The target is an IS701 family transposase from Thiolapillus sp., possibly one domain of it: MFGWTLDSWYMRRIFIESMLARGFDVIGQVQIDTRLYDEPPKRKKGQRGRPRKYGRKYMPKRIAHLKRSMVTLPLYGKEQEVRYRSKVLMAHFLGGRLVRVVWCEFKSESGHWKKAHLLLSTDAKLTPEQIIEAYGERWSIESMFNRNYSPLSA
The starting binder is a 90-residue minibinder: SKRERLEELLEKLREAQRKLEQKISPENAEEFVEVLVDLFAVAKDDKELIDALLAYYDAVADYVDDKHDKEERSREIQRQFDRAWRLVSQ

In silico complex, binder last:
Amino acid sequence: MFGWTLDSWYMRRIFIESMLARGFDVIGQVQIDTRLYDEPPKRKKGQRGRPRKYGRKYMPKRIAHLKRSMVTLPLYGKEQEVRYRSKVLMAHFLGGRLVRVVWCEFKSESGHWKKAHLLLSTDAKLTPEQIIEAYGERWSIESMFNRNYSPLSA
Amino acid sequence: SKRERLEELLEKLREAQRKLEQKISPENAEEFVEVLVDLFAVAKDDKELIDALLAYYDAVADYVDDKHDKEERSREIQRQFDRAWRLVSQ
């Protein structure tokens, strides 16, 4: 066992929280295995016991049951086919903050769907397409060399 | 001036980054991020500088996160700092 260790989620949390404190919302790519949860069930009158902080965790099977949408969007100066699933969920690494997440897939030049990307927006009122387009302005630099956080209100 | 403010914040950022390298701790990580976000607020429309600052952040986060090759990661941190400094100073 150890004393203090930091993980990559901690650095991302304090960055996002600092941006929010200055009045900026953030859109960025997060790891595909980000811990995401439904809101807890509403408590009934007279219900006893400690309130749950989180609802059910979103695992691959549950994600696959979300409605899939297919759109063509203008990304990097050209029309690209995108398919996505989206939901407003609680992000564990943000202390349970409600965020909109988008599992989106893009077609390769050979016509096959590439591995899903998980996008996150702290402004849960944005549509999935608004999130994809905002992220797509930085698509060519989305690797670990250029973390994909951008302020929405700026 | 804006340039002078950016230079001041960038030097503070380097100092915070070196403290974080010496001791990986929540306090040092929070200090680094607070300075970084202040820099974003001043630089906000300068996309090239914002990209350089994000690359610098990524290098520091990799250093903090990673069990291997800290010497190479430290060199990457220095490269991205130098890039950001050039953009501010010119």
């Amino acid at each position: 066992m150890f004393g203090w260790t930091l993980d990559s989620w901690y650095m991302r949390r304090i960055f996002i929280e600092s941006m929010l404190a200055r009045g900026f919302d953030v859109i960025g790519q997060v790891q595909i295995d980000t811990r995401l949860y439904d809101e807890p069930p509403k408590r009934k009158k007279g219900q006893r016991g400690r309130p749950r902080k989180y609802g059910r965790k979103y695992m691959p099977k549950r994600i696959a049951h979300l409605k899939r949408s297919m759109v063509t969007l203008p990304l990097y100066g050209k029309e690209q086919e995108v398919r996505y699933r989206s939901k407003v969920l609680m992000a564990h690494f943000l202390g349970g903050r409600l965020v909109r997440v988008v599992w989106c897939e893009f077609k390769s030049e050979s016509g096959h769907w590439k591995k899903a990307h998980l996008l996150l927006s702290t402004d849960a009122k944005l549509t999935p397409e608004q999130i994809i387009e905002a992220y797509g302005e930085r698509w060519s630099i989305e690797s670990m060399f250029n973390r994909n956080y951008s302020p929405l209100s700026a | 001036s804006k340039r002078e403010r950016l230079e001041e914040l960038l030097e503070k950022l380097r100092e915070a980054q070196r403290k974080l390298e010496q001791k990986i701790s929540p306090e040092n990580a929070e200090e680094f991020v607070e300075v970084l976000v202040d820099l974003f607020a001043v630089a906000k429309d300068d996309k090239e500088l914002i990209d350089a600052l994000l690359a610098y952040y990524d290098a520091v986060a990799d250093y903090v996160d990673d069990k291997h090759d800290k010497e190479e990661r430290s060199r990457e941190i220095q490269r991205q700092f130098d890039r950001a400094w050039r953009l501010v100073s010119q």
Every structure and every binding outcome described here was computed by a model; none of it was measured at the bench.

The first step was a single mutation, aspartate 51 to alanine, in the binder's third helix. Asp51 only grazed the target's Arg138 and Ile141. Shown here is this binder carrying that mutation, which was predicted to outperform the starting design in binding the target, so it became the running best. Ala51 made no lasting contact, and the binder's pose shifted. An acid at this edge probably paid to give up water without earning a firm salt bridge to Arg138 in return.

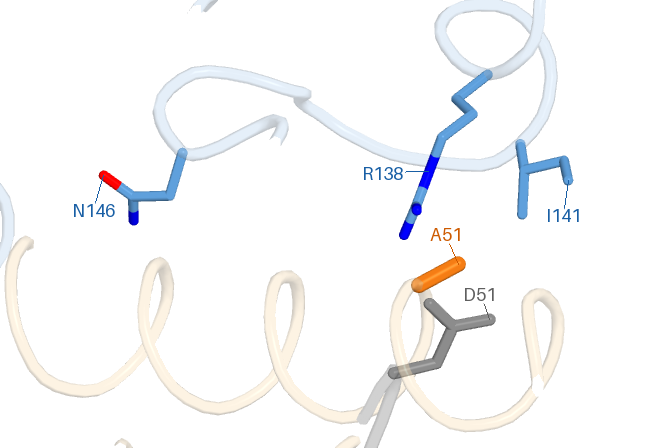
Close-up of aspartate 51 to alanine, with the old side chain in gray, the new one in orange and the target's Arg138, Ile141 and Asn146 in blue. Each close-up shows one of several predicted models, with close polar atoms joined by dashes; a bond that most other predictions lack is treated as absent in the text.

The next step put an acid back at the same place, alanine 51 to glutamate, together with lysine 67 to alanine in a loop. Neither Ala51 nor Lys67 had a steady contact with the target. In the presence of both mutations, predicted binding appeared diminished, and the running best stayed as it was. Glu51 just brushed the target's Arg138, and Ala67 touched nothing. The pair can't be separated, but the result fits the idea that a charge at 51 costs more than it returns.

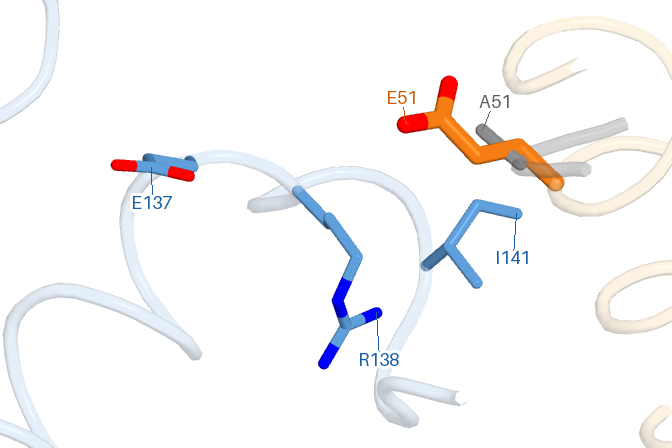
Close-up of alanine 51 to glutamate, near the target's Glu137, Arg138 and Ile141.

The third step paired phenylalanine 32 to tyrosine, in helix 2, with isoleucine 50 to aspartate, in helix 3. Phe32 lay against the target's Met11, while Ile50 touched nothing steadily. Our calculations indicated that the pair was neutral toward complex formation with the target, so neither mutation was kept. Tyr32 still packed on Met11, and Asp50 formed a salt bridge with Arg138. The pose shifted, though, and the binder's Tyr57 lost its hydrogen bond to the backbone of Met11. The gain and the loss may simply have cancelled.

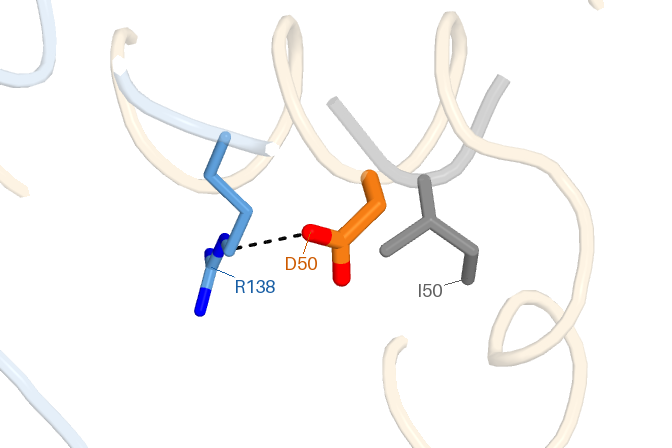
Close-up of isoleucine 50 to aspartate, beside the target's Arg138.

Step four changed proline 26 to glutamate, at the start of helix 2, and tyrosine 57 to phenylalanine, in helix 3. Pro26 packed on the target's Tyr10. Tyr57 packed on Met11 and Arg12 and hydrogen-bonded to the backbone of both. Here's my read on the pair: probably a gain in affinity, as predicted, and both mutations were carried forward. Glu26 packed on the target's Trp4 and Tyr10 and hydrogen-bonded to Trp4. Phe57 gave up its hydrogen bonds but added contact with Phe15. A purely greasy ring may suit that neighborhood better, though this step alone can't say which mutation helped.

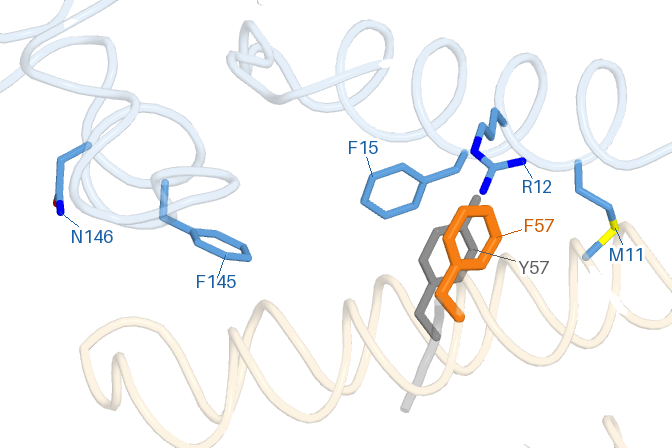
Close-up of tyrosine 57 to phenylalanine, with the target's Met11, Arg12, Phe15, Phe145 and Asn146.

Step five combined glutamate 26 to tyrosine with valine 33 to glycine, both in helix 2. Glu26 had the Trp4 and Tyr10 contacts just described, and Val33 packed on the target's Ile14 and Phe15. Shown here is the binder carrying both, which was predicted to underperform the running best by a wide margin; the running best stood. The model could not settle on a reliable placement for this variant, so there are no new contacts to interpret. Glycine has no side chain to fill the space beside Ile14 and Phe15, which is a likely contributor, but the share owed to Tyr26 is unknown.

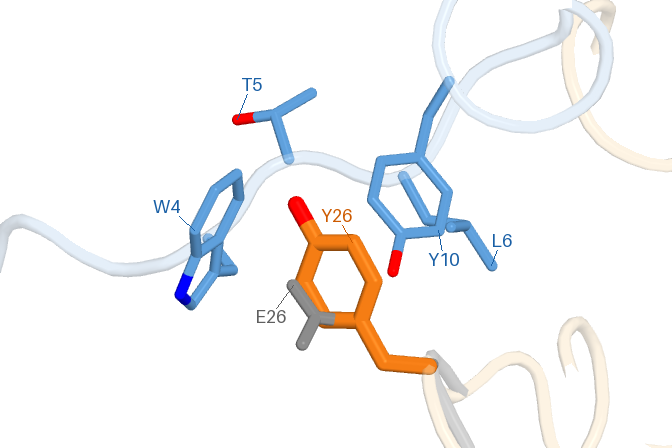
Close-up of glutamate 26 to tyrosine, with the variant laid onto the earlier design's pose near the target's Trp4, Thr5, Leu6 and Tyr10.

Step six paired serine 25 to threonine, in the loop before helix 2, with phenylalanine 40 to isoleucine, within that helix. Ser25 made only slight contact with the target's Leu6, and Phe40 packed on Phe15. In the presence of both mutations, predicted binding appeared enhanced, and the pair joined the running best. Thr25 touched Leu6 as lightly as serine had. Ile40 kept Phe15 and added Met19, and after a shift in pose the binder's Arg83 came to rest on Phe145. The more compact greasy side chain at 40 may fit better between Phe15 and Met19, though the two mutations were not tested apart.

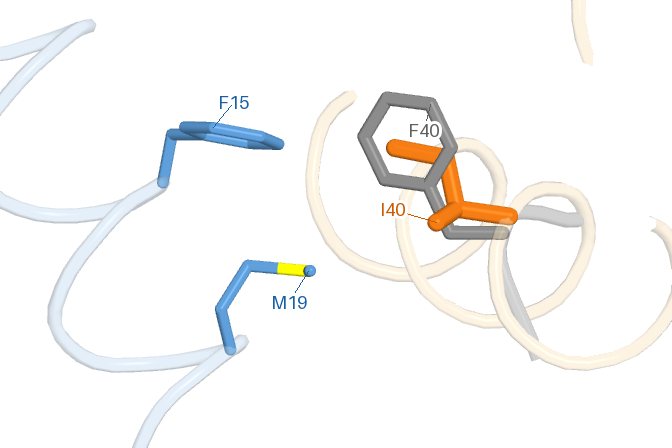
Close-up of phenylalanine 40 to isoleucine, with the old binder laid onto the new pose beside the target's Phe15 and Met19.

Step seven was alanine 29 to proline, near the start of helix 2. Ala29 lightly touched the target's Leu6, Met11 and Ile14. Our calculations indicated that the mutation was neutral toward complex formation with the target, and it was not kept. Pro29 packed on Trp4, Leu6 and Tyr10, and the binder's Asp62 gained a salt bridge with Arg12, but Glu26 lost its packing on Tyr10. The new contacts may have done little more than replace the old.

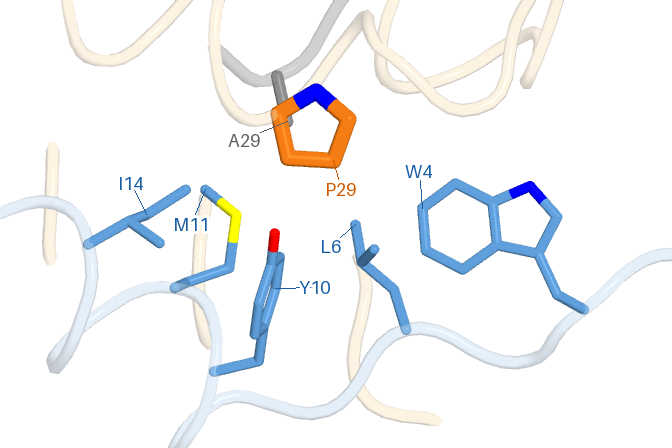
Close-up of alanine 29 to proline, with the target's Trp4, Leu6, Tyr10, Met11 and Ile14.

Step eight was valine 37 to phenylalanine, in the middle of helix 2. Val37 packed on four target residues: Phe15, Ser18, Met19 and Arg22. Here's my read on the mutation: probably a loss in affinity, and a large one by prediction, so the running best held. Phe37 touched the same four residues, but the pose shifted around it. The binder's Glu30 lost its hydrogen bond to Tyr10, Val33 lost Phe15, and Asp38 lost its salt bridge with Arg22. New salt bridges from Asp62 and Asp65 to Arg12 evidently didn't compensate. The likely reason is size: the ring seems too big for this spot.

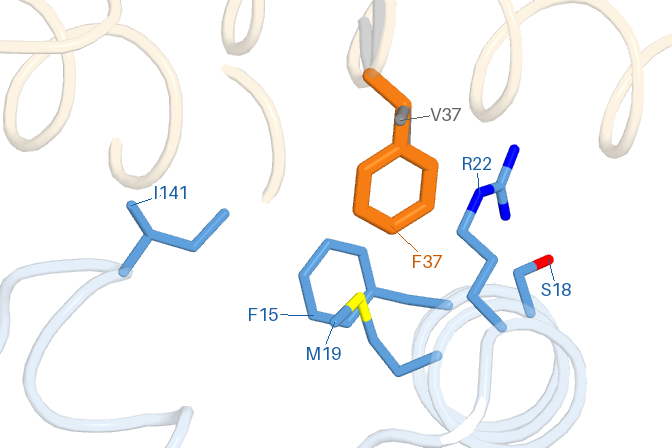
Close-up of valine 37 to phenylalanine, with the old binder laid onto the new pose near the target's Phe15, Ser18, Met19, Arg22 and Ile141.

Step nine combined alanine 51 to leucine, in helix 3, with arginine 83 to glutamate, in helix 4. Ala51 now grazed the target's Glu142, and Arg83 packed on Phe145. Shown here is the binder carrying both, which was predicted to match the running best in binding the target; neither was adopted. Leu51 packed on Arg138 and Ile141, while Glu83 touched nothing steadily. Greasy contact gained at 51 may have offset what was lost at 83.

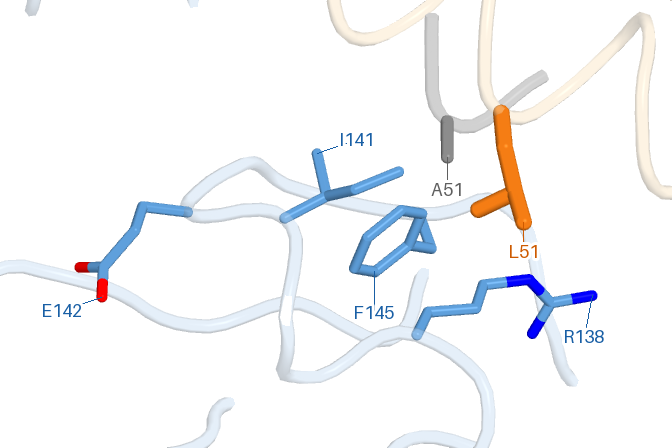
Close-up of alanine 51 to leucine, with the target's Arg138, Ile141, Glu142 and Phe145.

Step ten paired aspartate 38 to arginine, in helix 2, with arginine 83 to histidine. Asp38 formed a salt bridge with the target's Arg22, and Arg83 packed on Phe145. In the presence of both mutations, predicted binding appeared unaffected, and the running best was unchanged. Arg38 sat close to Arg22, like charge facing like, His83 made no steady contact, and Val37 lost Ser18. One would expect a penalty. A new salt bridge between the binder's Asp62 and Arg12 may have covered part of it, but the contacts don't fully explain the result.

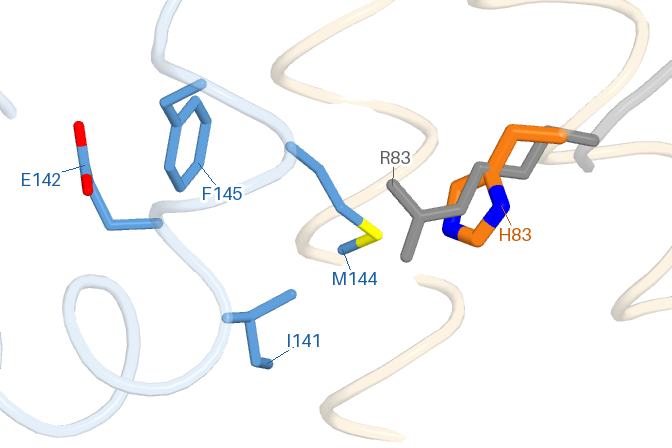
Close-up of arginine 83 to histidine, with the target's Ile141, Glu142, Met144 and Phe145.

Step eleven was isoleucine 24 to tyrosine, in the loop ahead of helix 2. Ile24 packed on the target's Leu6. Our calculations indicated that this mutation, too, was neutral toward complex formation, and it was set aside. Tyr24 packed on Leu6, Asp7 and Met11 and hydrogen-bonded to the backbone of Asp7, and Asp62 again paired with Arg12. That is more contact for no predicted gain, perhaps because a polar hydroxyl must shed water to make its bond.

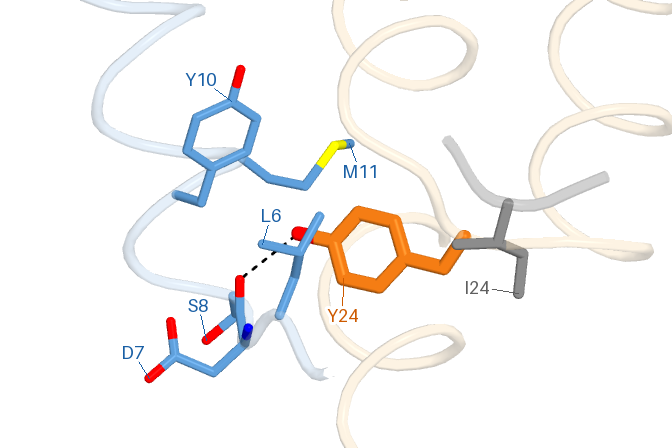
Close-up of isoleucine 24 to tyrosine, with the target's Leu6, Asp7, Ser8, Tyr10 and Met11.

Step twelve joined threonine 25 to isoleucine with aspartate 38 to glutamine. Thr25 barely met the target's Leu6, and Asp38 held its salt bridge with Arg22. Here's my read on the pair: probably no real difference in predicted affinity, and the running best stayed. Ile25 touched Leu6 no more firmly than threonine had, and Gln38, lacking a charge, only brushed Arg22. Asp62 gained its salt bridge with Arg12 while Arg83 lost Phe145, so a trade between distant contacts is possible.

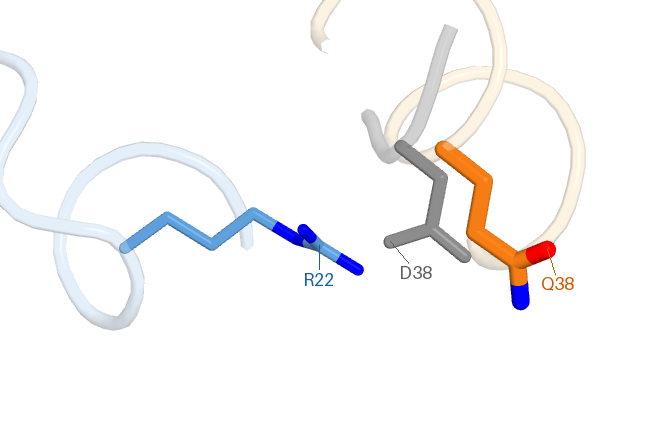
Close-up of aspartate 38 to glutamine, beside the target's Arg22.

Step thirteen was glutamate 26 to glutamine. In the running best, Glu26 packed on the target's Tyr10. Shown here is the binder carrying this mutation, which was predicted to match the running best, so glutamate was retained. Gln26 packed on Leu6 and Tyr10, although elsewhere the binder's Glu34 lost a salt bridge with Arg22. The two side chains are nearly the same size, which suggests that the negative charge at 26 matters little.

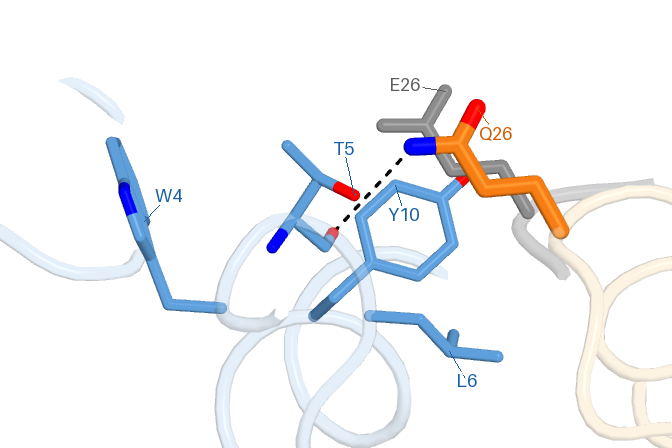
Close-up of glutamate 26 to glutamine, with the target's Trp4, Thr5, Leu6 and Tyr10.

Step fourteen changed two acids to leucine: aspartate 58, in helix 3, and aspartate 65, in the loop after it. Asp58 lightly touched the target's Arg12. Asp65 packed on Ser8 and hydrogen-bonded to both its side chain and its backbone. In the presence of both mutations, predicted binding appeared diminished, and the running best was left alone. Leu58 still only skimmed Arg12, and Leu65 packed on Asp7 and Ser8. Leucine cannot replace those hydrogen bonds, which probably accounts for some of the loss.

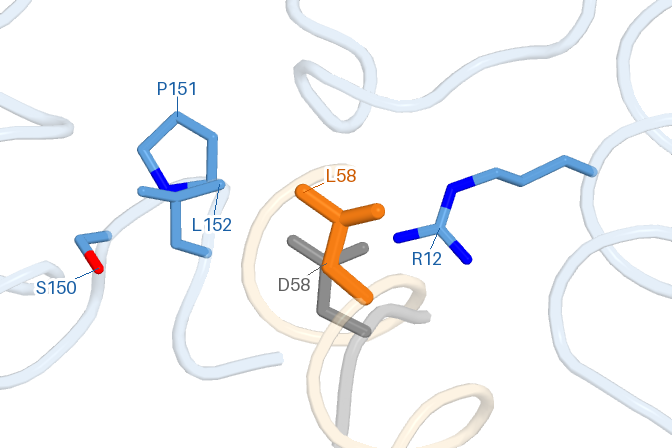
Close-up of aspartate 58 to leucine, with the target's Arg12, Ser150, Pro151 and Leu152.

Step fifteen was isoleucine 50 to methionine, in helix 3. Ile50 had no steady contact with the target. Our calculations indicated that this mutation favored complex formation with the target, and it was carried forward. Met50 packed on Ile141. The pose shifted, Asp62 gained a salt bridge with Arg12, and Arg83 let go of Phe145. The longer, flexible greasy side chain probably reaches a greasy partner that isoleucine did not.

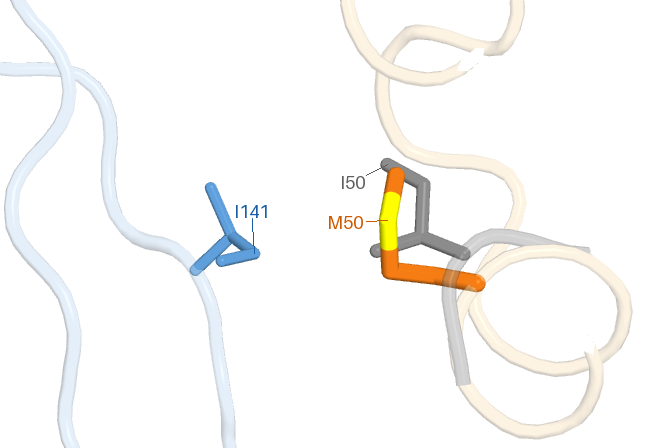
Close-up of isoleucine 50 to methionine, with the old binder laid onto the new pose beside the target's Ile141.

Step sixteen returned to the middle of helix 2 with valine 37 to threonine. Val37 still packed on the target's Phe15, Ser18, Met19 and Arg22. Here's my read on it: probably a loss in affinity, again predicted to be large, and valine stayed. Thr37 hydrogen-bonded to Arg22 and packed on Met19, Arg22 and Phe24, but it lost Phe15 and Ser18. The binder's Leu20 also came away from Met11, and Asp58 lost a salt bridge with Arg12. Threonine is about valine's size, so the likely culprit is its polar hydroxyl in a largely greasy setting.

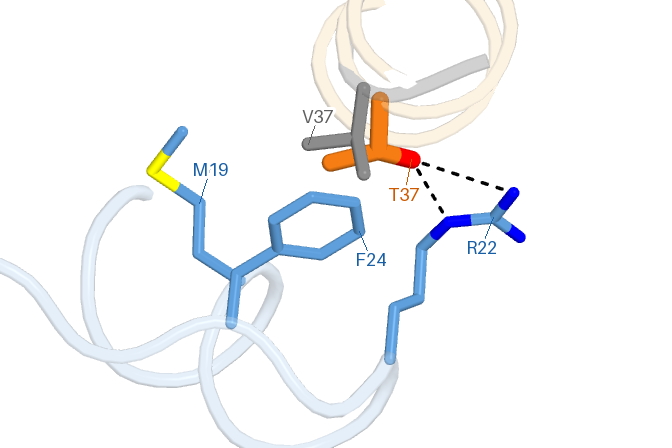
Close-up of valine 37 to threonine, with the old binder laid onto the new pose near the target's Met19, Arg22 and Phe24.

Step seventeen was phenylalanine 57 to tyrosine, restoring the original residue in helix 3. Phe57 packed on the target's Met11, Arg12 and Phe15. Shown here is the binder carrying this mutation, which was predicted to underperform the running best, so phenylalanine was kept. Tyr57 regained hydrogen bonds to the backbone of Met11 and Arg12 and still packed on Met11 and Phe15. In the shifted pose, however, Leu20 lost Met11, Asp58 lost its salt bridge with Arg12, and Asp65 exchanged its hydrogen bond to Ser8 for a salt bridge with Arg12. The regained hydrogen bonds apparently didn't repay the cost of burying a hydroxyl.

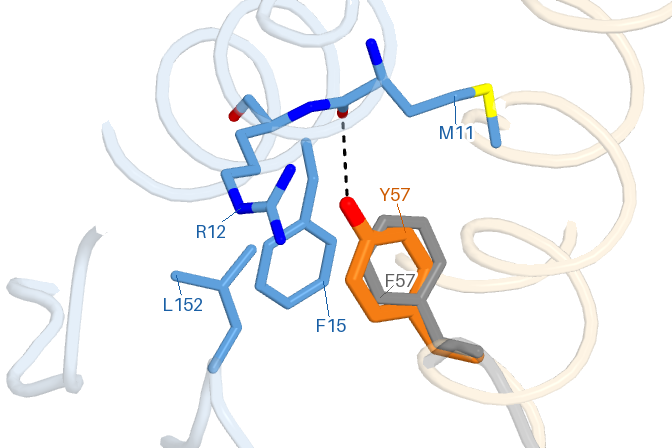
Close-up of phenylalanine 57 to tyrosine, with the old binder laid onto the new pose near the target's Met11, Arg12, Phe15 and Leu152.

The overall best was therefore the binder from step fifteen, predicted to bind far better than the starting design. It carries Thr25, Glu26, Ile40, Met50, Ala51 and Phe57: SKRERLEELLEKLREAQRKLEQKITEENAEEFVEVLVDLIAVAKDDKELMAALLAYFDAVADYVDDKHDKEERSREIQRQFDRAWRLVSQ

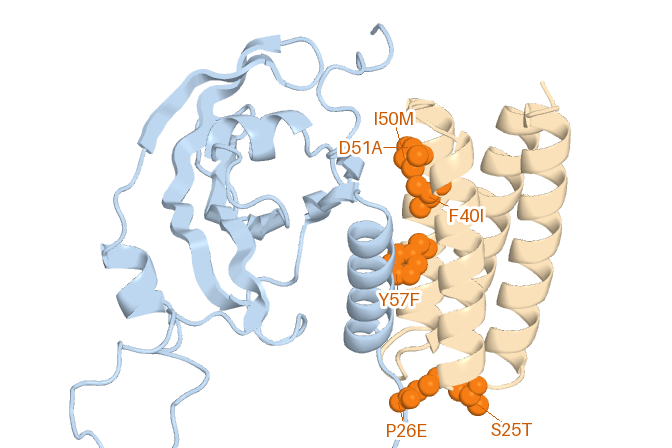
The whole final complex, with the target in pale blue, the binder in pale orange and the side chains that differ from the start shown as orange spheres.

Taken together, the predictions favor a binder that lays a greasy stripe along the target helix running through Met11, Phe15 and Met19, with polar contacts around its edge. Position 37 is the most demanding: it wants a valine-sized, purely greasy side chain, since both a larger ring and a polar group of similar size were predicted to cost a great deal. Position 57 favors phenylalanine over tyrosine, a preference that held when tested alone. Position 50 favors methionine, which reaches Ile141. Isoleucine at 40 looks good against Phe15 and Met19, but it was tested only alongside a change at 25. Val33 faces Ile14 and Phe15, and glycine there is best avoided, though that evidence comes from a double mutant.

At the edges, position 51 seems to prefer an uncharged side chain; alanine is the safe choice. Asp58 and Asp65, near Arg12 and Ser8, are worth keeping as a pair, because replacing both with leucine was predicted to hurt. Other places look forgiving: glutamate and glutamine were equivalent at 26, as were isoleucine and tyrosine at 24, and the salt bridge from Asp38 to Arg22 appeared dispensable, although only in paired changes. The main things to avoid are oversized or polar side chains in the greasy center, and the assumption that an added hydrogen bond or salt bridge will by itself improve predicted binding.